Interface replacements in a minibinder against a polyketide cyclase family protein

The target is a polyketide cyclase/dehydrase/lipid transport protein from Actinomycetes.

Target sequence: MNVVLTGKLTVARPPEQAFELFTARGEERWVPGWQPRFPAPAPDDSAPGTVFETSADGRTTTWVVADRTPGRRVRYARVLPGVTAGTVTVELAEGAGGHSDVTVTYELTALTAAAEPELREFAAGYAGMLRHWSDAIAAALTEMDGGE

Starting binder sequence: SEIERQKKELDKYLKLLKELSKRAYKAVYRFYLRYLEDGGTKFSFKMFYEHAKWQLEKVLKRRKQ

Predicted structure:
């Protein structure tokens, strides 16, 4: 089973600034529980070839930065062993009023038949997930403006 | 069930947020409205629950600093 899921959200920052929210360390600002671990030192965490791991629900995903155009695009290969593997691509374009129009594409393959129900549920909820991303980013940006 | 446990904890998080930070409570409330718009699926509820927990943790950390 393979899915290709594309959706859009708006970020209230120009692309050069918004891009920083979609790097491994940048996602810590708005993704609850996101804690990237770098097996080797990674001062530039979005440099192509960079490897990091994240964990959720007792499962560890390995990520590799596949390519990057600063301020415009980043693509990750990702593997959740025995469950899914594929790519995540984030593309940014200048939108209205100094905002960014962000396109997020997940391309995932179920690695086993047992993983197919989970992948179907992910696909069915994809649009809602991106709306929740938009809200989480907006909340994180408000925290920056309103305090520290 | 895990969802029922999360619902009980969510009530605690929301009550504490309402007392500690109006801004964090409002942010979580916007997620709740989106959850209802998405039909209240298990996946969307988990994201809402984790966002509420994370907001509470941030508020508590800021108050200790």
């Amino acid at each position: 089973m393979n899915v290709v899921l594309t959706g859009k959200l708006t970020v209230a920052r120009p692309p050069e600034q918004a891009f920083e929210l979609f790097t491994a360390r940048g996602e810590e600002r708005w993704v609850p529980g996101w804690q990237p671990r770098f097996p080797a030192p990674a001062p530039d965490d979005s440099a192509p070839g960079t490897v990091f791991e994240t964990s959720a629900d007792g499962r560890t995903t390995t990520w590799v930065v596949a390519d990057r155009t600063p301020g415009r695009r980043v693509r990750y290969a990702r593997v959740l062993p025995g469950v899914t593997a594929g790519t995540v691509t984030v593309e940014l374009a200048e939108g209205a009023g100094g905002h960014s129009d962000v396109t997020v594409t997940y391309e995932l393959t179920a690695l086993t038949a047992a993983a197919e129900p989970e992948l179907r549920e992910f696909a069915a909820g994809y649009a809602g997930m991106l709306r929740h991303w938009s809200d989480a980013i907006a909340a994180a940006l408000t925290e920056m403006d309103g305090g520290e | 069930s895990e969802i029922e446990r999360q619902k009980k904890e969510l009530d605690k998080y929301l009550k504490l947020l309402k007392e500690l930070s109006k801004r964090a409570y409002k942010a979580v409330y916007r997620f709740y409205l989106r959850y209802l718009e998405d039909g209240g699926t298990k996946f969307s509820f988990k994201m809402f629950y984790e966002h509420a927990k994370w907001q509470l943790e941030k508020v508590l950390k800021r108050r200790k600093q």

Nothing here is measured: the structures are predicted, and every effect on binding is judged from how the modelled interface is rated.

The first candidate, F31W+E50D, is predicted to weaken binding. In the starting design, which is the initial baseline, F31 on the binder's second helix rests against target H132, D135 and A136, while E50 on the third helix grazes target P32. The pair enlarges the ring and shortens the acid. The variant cannot be placed reliably on the target, so its contacts offer no explanation.

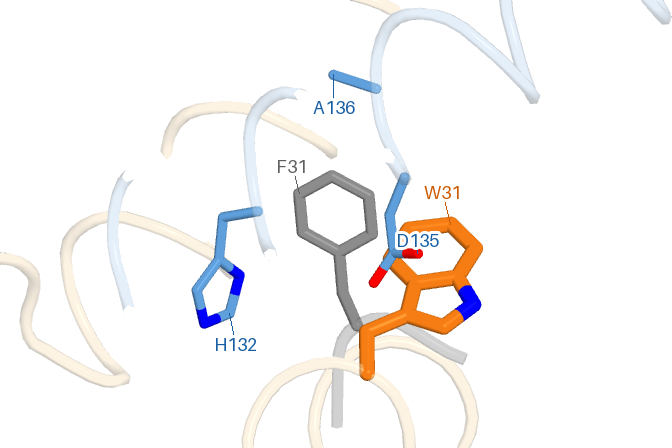
F31W beside target H132, D135 and A136, with the variant laid onto the earlier pose, the old side chain in gray, the new one in orange and target residues in blue. Dashes in these pictures mark polar contacts in a single prediction; a bond that most other predictions lack is treated as absent in the text.

F43I+M47R is a predicted loss. Both positions lie on the third helix, where F43 leans on target M129 and M47 on target H132. Arginine brings a charge to a site held by a nonpolar side chain, which may be costly, but the docking is uncertain and the two replacements cannot be separated.

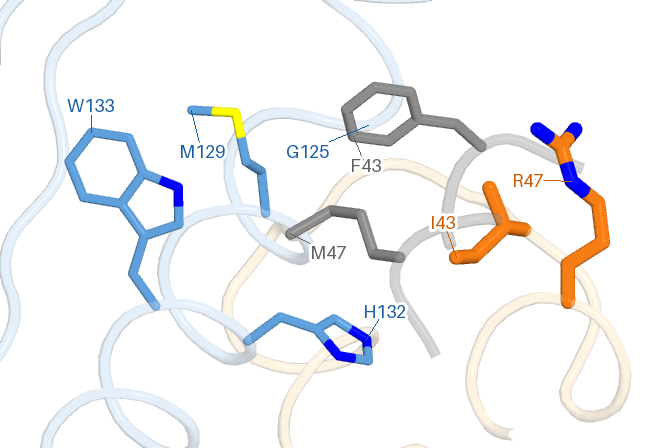
M47R and F43I, overlaid on the earlier pose, with target G125, M129, H132 and W133.

F31N+R34D is expected to reduce affinity. Binder R34, on the second helix, forms a salt bridge with target D135 and lies against target R131 despite their shared charge. An aspartate would probably repel D135, while asparagine removes the ring at binder position 31. No trustworthy complex emerges to show which matters more.

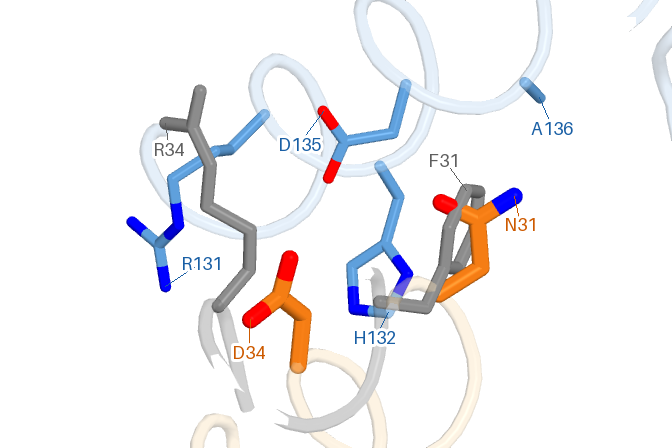
R34D and F31N with target R131, H132, D135 and A136.

R23Q+F31S is predicted to be harmful. In the baseline, R23 on the second helix touches target G146 and hydrogen bonds to its backbone. The candidate removes that arginine's charge and puts a small hydroxyl group in place of the ring of binder F31. Its position on the target is unresolved, and neither replacement can be blamed alone.

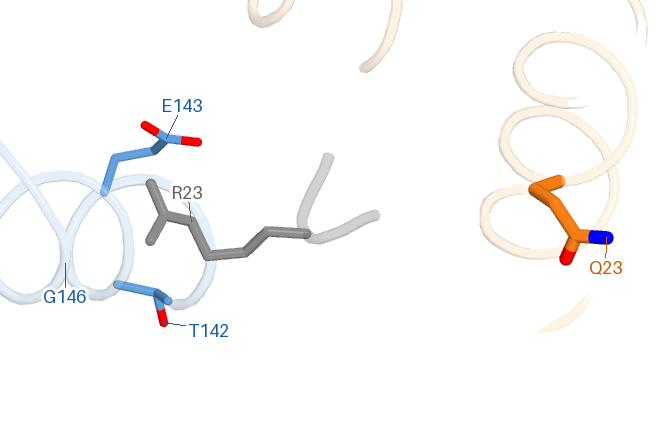
R23Q, superimposed on the earlier pose, near target T142, E143 and G146.

M47W+W54F is predicted to strengthen binding and becomes the baseline. Binder M47 lay against target H132, and the tryptophan reaches both H132 and W133. Farther along the third helix, F54 keeps the contacts that W54 made with target R29, W30 and P32. Binder R34 also settles against H132 and binder E50 against P32, while binder F31 leaves H132. A broad ring may cover the surface near W133 better than methionine does, although the credit belongs to the pair.

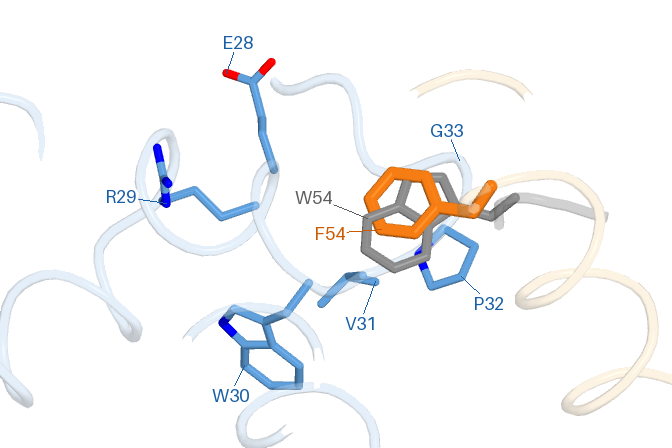
W54F against target E28, R29, W30, V31, P32 and G33.

With R34D+D38Q, the predicted loss is large. These second-helix residues complement neighbouring target charges: R34 pairs with D135, while D38 pairs with R131 and hydrogen bonds to H132. The candidate reverses one charge and neutralizes the other, and no dependable binding mode remains. R34D has now been part of two losses, which suggests, without proving, that an acid is unsuitable opposite D135.

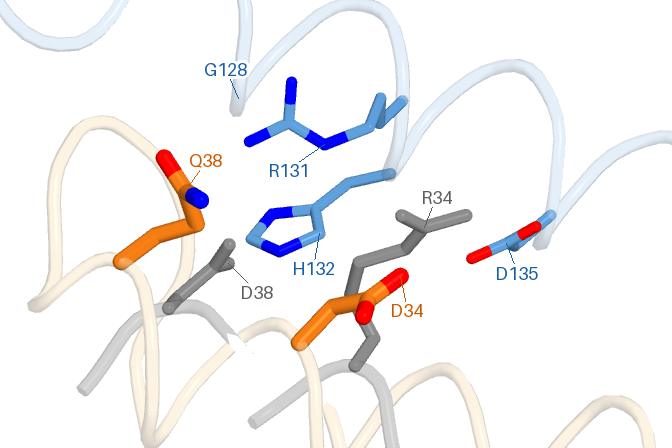
R34D and D38Q facing target G128, R131, H132 and D135.

E50I is predicted to be harmless but no improvement, so the baseline keeps E50. Isoleucine sits against target P32 just as glutamate did, suggesting that the contact needs side-chain carbons more than charge. Binder R23, A27 and R30 pick up target E143, T142 and A138, respectively, but binder K46 loses its salt bridge to target D57 and binder W47 slips off target W133.

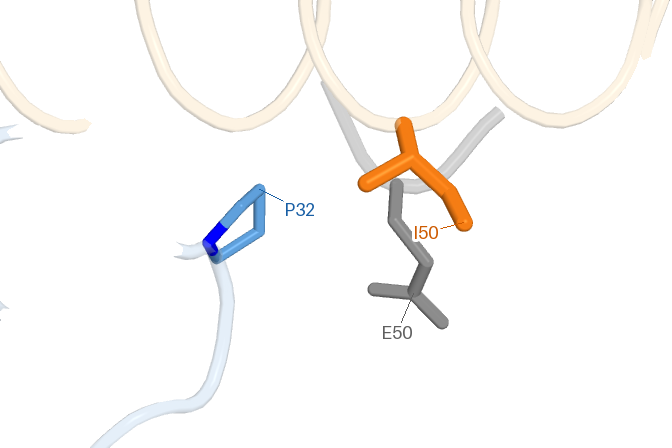
E50I next to target P32.

S44N is expected to enhance affinity and is carried forward. At this third-helix position, serine and asparagine both only brush target H132, so the local contacts do not explain the result. The differences lie elsewhere: binder F54 adds target V31, binder R23 moves from target G146 to E143, and binder K58 stops resting on E143.

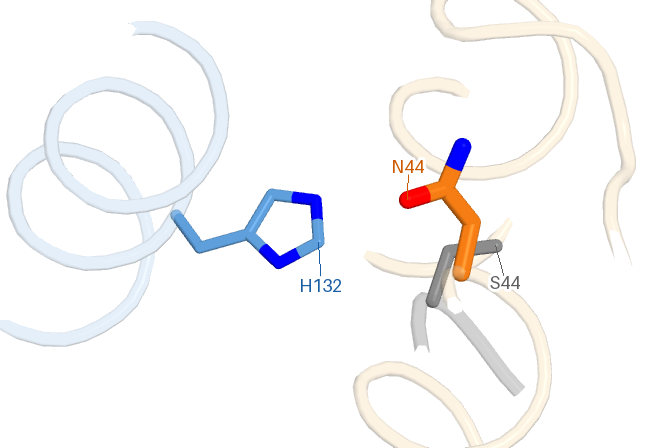
S44N alongside target H132.

R30K+W47K is predicted to weaken binding sharply. Binder R30, on the second helix, has a salt bridge to target D135, and binder W47 now rests on target M129 and H132. Lysine conserves the charge at position 30 but replaces a broad ring with a flexible, charged chain at 47. The latter seems the likelier problem, echoing the loss that included M47R, though there is no credible pose to confirm it.

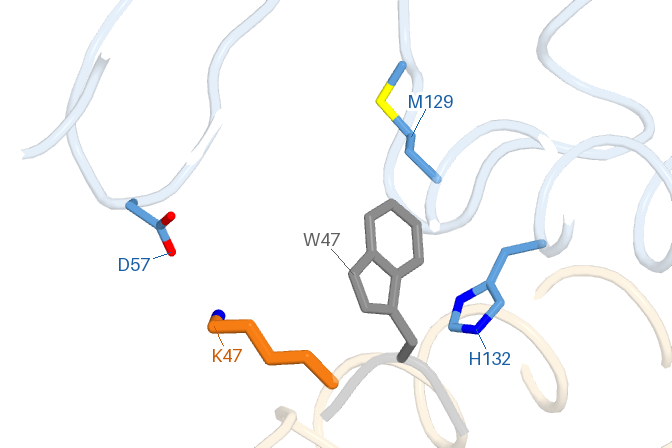
W47K, placed on the earlier pose, with target D57, M129 and H132.

H51Y leaves predicted binding about the same and is not adopted. On the third helix, tyrosine spans target P32 and A136 as histidine did. Binder F31, F43 and W47 gain contact with target H132, M129 and P32, respectively. Against that, binder R23 leaves target T142, binder D38 loses its hydrogen bond to H132, and binder R62 loses its salt bridge to target E148. These shifts may roughly cancel.

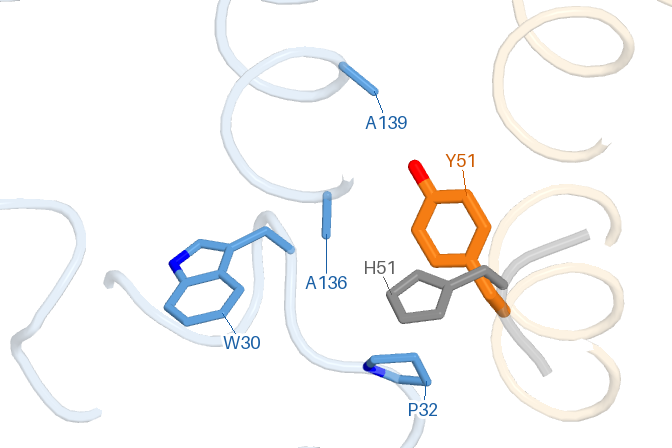
H51Y among target W30, P32, A136 and A139.

K46D+R62K is far inferior by the computed score. On the third helix, K46 only skims target D57 in this baseline, whereas R62 forms salt bridges with target E143 and E148. Neither new side chain holds a lasting contact. Binder D38 also loses its hydrogen bond to target H132, although binder A27 and F31 reach target A139 and binder R23 reaches G146. Aspartate may be repelled by D57, and lysine may span the glutamates less well than arginine's wider charged group.

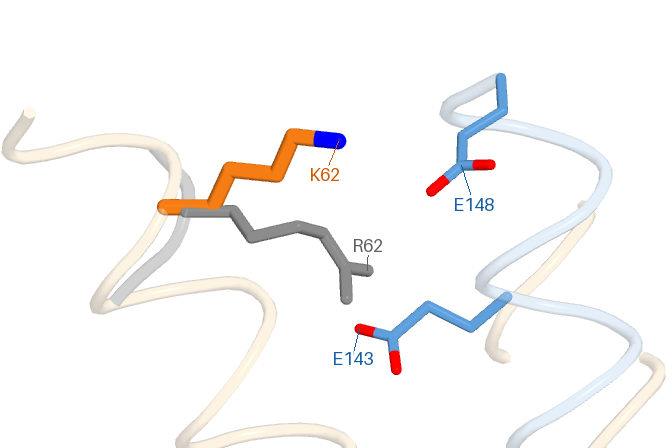
R62K near target E143 and E148.

F31K+W47S is expected to reduce affinity greatly. It removes two aromatic side chains at once: binder F31 from target D135 and A136, and binder W47 from target M129 and H132. The prediction finds no convincing way to seat the binder. Serine would leave much of the tryptophan's surface uncovered, a plausible cause, but the lysine could contribute too.

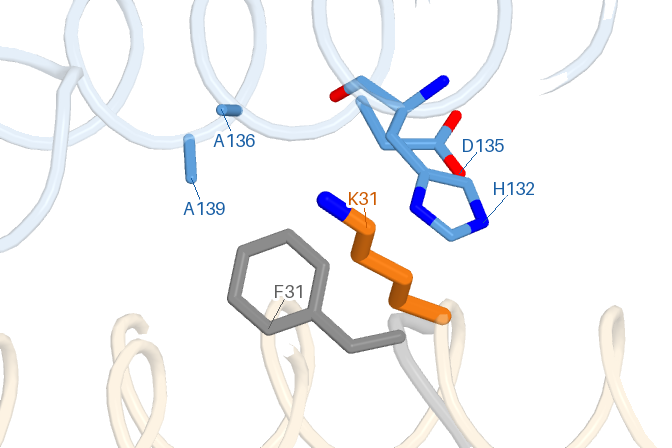
F31K, mapped onto the earlier pose, with target H132, D135, A136 and A139.

D38P+K46V is predicted to be very harmful. Binder D38 engages target R131 and H132, while binder K46 has only a glancing contact with target D57. Proline cannot reproduce the aspartate's polar interactions and tends to disrupt helices, so it is the more obvious suspect. This remains an inference, since the variant's placement is unreliable.

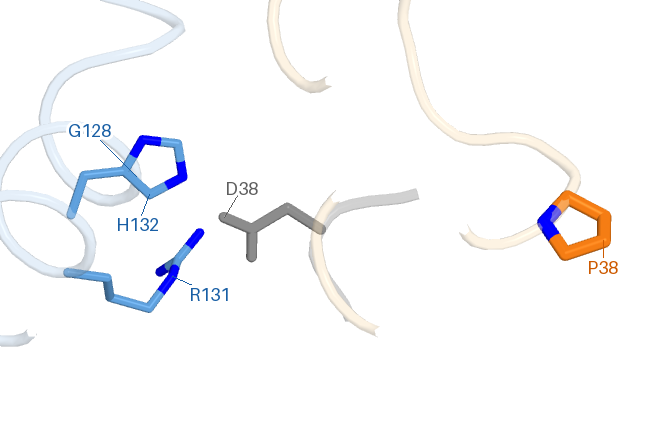
D38P, laid over the earlier pose, beside target G128, R131 and H132.

R30H+F54Y brings a large predicted loss. Binder R30 pairs with target D135, and binder F54 nestles against target R29, W30, V31 and P32. Histidine is shorter than arginine and mostly uncharged, and tyrosine adds a hydroxyl that may lack a partner there. Either could matter, and the modelled complex is too uncertain to decide between them.

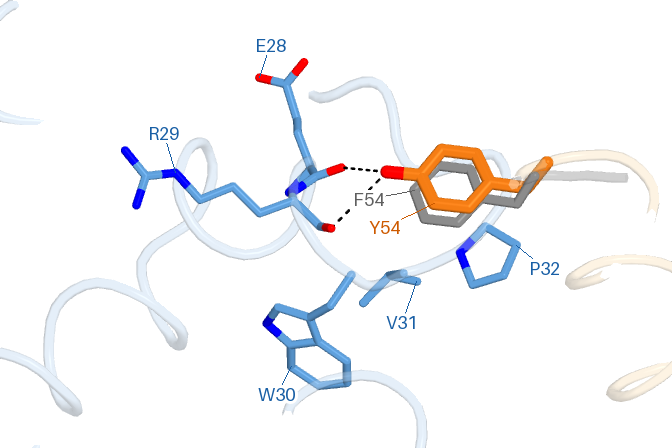
F54Y with target E28, R29, W30, V31 and P32.

R23Q+F43S is predicted to be helpful and becomes the baseline. Binder R23 lay along target T142, E143 and E148, with a salt bridge to E148; glutamine stays on T142 and hydrogen bonds to its backbone. Binder F43 had no persistent target contact by this stage, and serine has none either. Binder K58 returns to E143, while binder H51 leaves target A136 and binder R62 releases E148. The contacts give no clear reason for the gain, but the earlier loss with R23Q evidently depended on its partner or background.

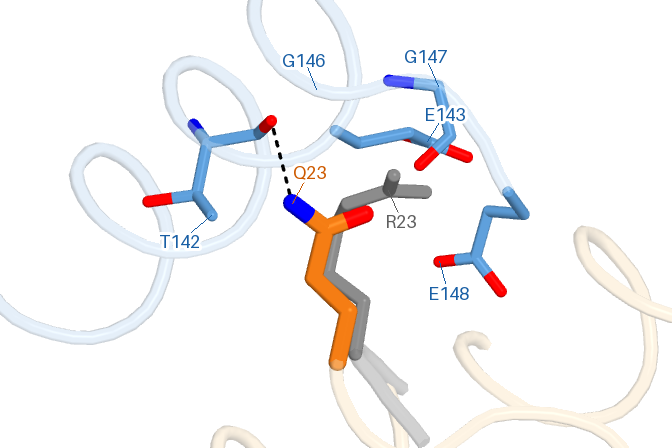
R23Q beside target T142, E143, G146, G147 and E148.

N44S+H51Y is superior by the computed score, and both replacements are kept. Restoring serine at binder position 44 leaves the faint contact with target H132 as it was. Binder H51 touched only target P32 in this baseline, and tyrosine extends to A136 as well. Binder Q23, R30 and F31 settle against target E143, D135 and H132, respectively, while binder D38 loses its bond to H132 and binder K58 and R62 disengage from E143. Tyrosine's reach may help here, but H51Y alone was neutral earlier and S44N was favorable, so context appears to matter.

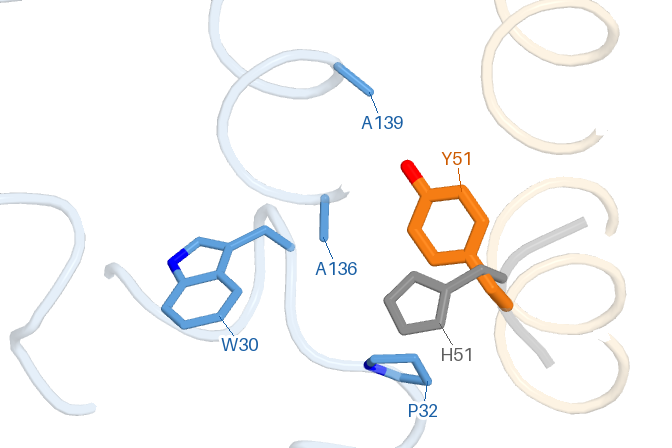
H51Y with target W30, P32, A136 and A139 around it.

F31A+D38N is a predicted gain and is retained. Binder F31 covered target H132, D135 and A136, whereas alanine just grazes H132. Binder D38 had a salt bridge to target R131; asparagine hydrogen bonds to R131, H132 and the backbone of G128, and also rests against G128. Binder S44 now bonds to H132 too. Binder Q23 moves from target T142 and E143 to G147 and E148, and binder Q55 loses a hydrogen bond to E143. An amide can both donate and accept hydrogen bonds, and removing the ring may let the helix settle to use them, though neither replacement is tested alone.

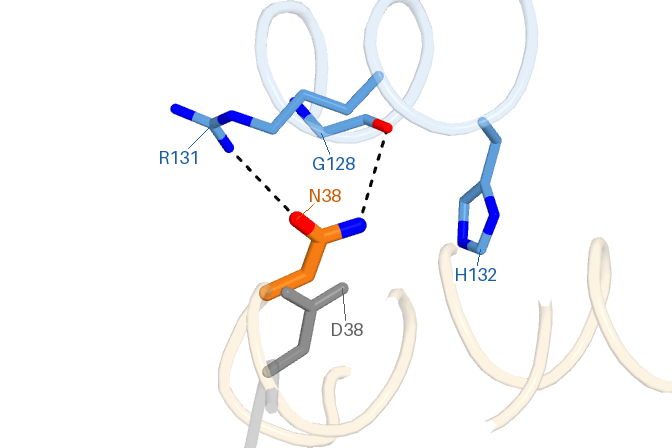
D38N with target G128, R131 and H132.

This last candidate is the best overall, with a confidently modelled interface and much stronger predicted binding than the start. It carries R23Q+F31A+D38N+F43S+M47W+H51Y+W54F, with position 44 back at its original serine.

Final binder sequence: SEIERQKKELDKYLKLLKELSKQAYKAVYRAYLRYLENGGTKSSFKWFYEYAKFQLEKVLKRRKQ

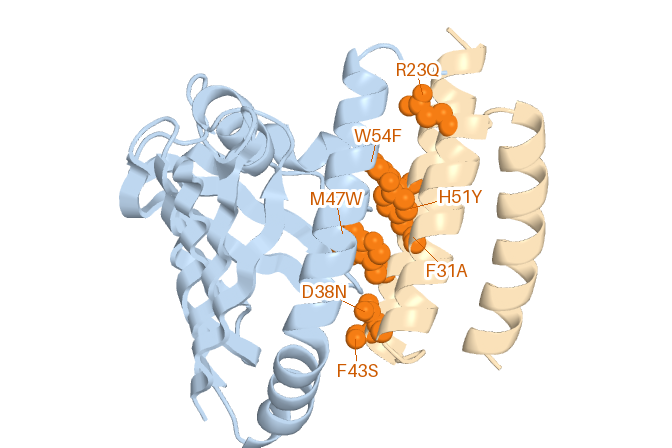
The whole final complex, with the target in pale blue, the binder in pale orange and side chains that differ from the start as orange spheres.

The predictions favor aromatic side chains along the binder's third helix: W47 against target P32, H132 and W133, Y51 across target P32 and A136, and F54 on target R29, W30 and P32. On the second helix, they favor arginines at 30 and 34 facing target D135, and asparagine at 38 bonding to target G128, R131 and H132, with binder S44 also bonding to H132. Basic residues suit the acidic edges, with binder K46 meeting target D57, binder K58 meeting E143, and binder R62 meeting E143 and E148. Binder S21 and Q23 add hydrogen bonds to E148. Position 50 accepts glutamate or isoleucine, and the rings at 31 and 43 are dispensable in the later designs.

The predictions argue against an acid at binder position 34 or 46, a charged or small residue at 47, and proline at 38. Even the mild-looking R30K, R62K and F54Y deserve caution, as does any replacement tried at 31 other than alanine. All of these warnings come from paired replacements, so they mark likely risks without establishing individual effects.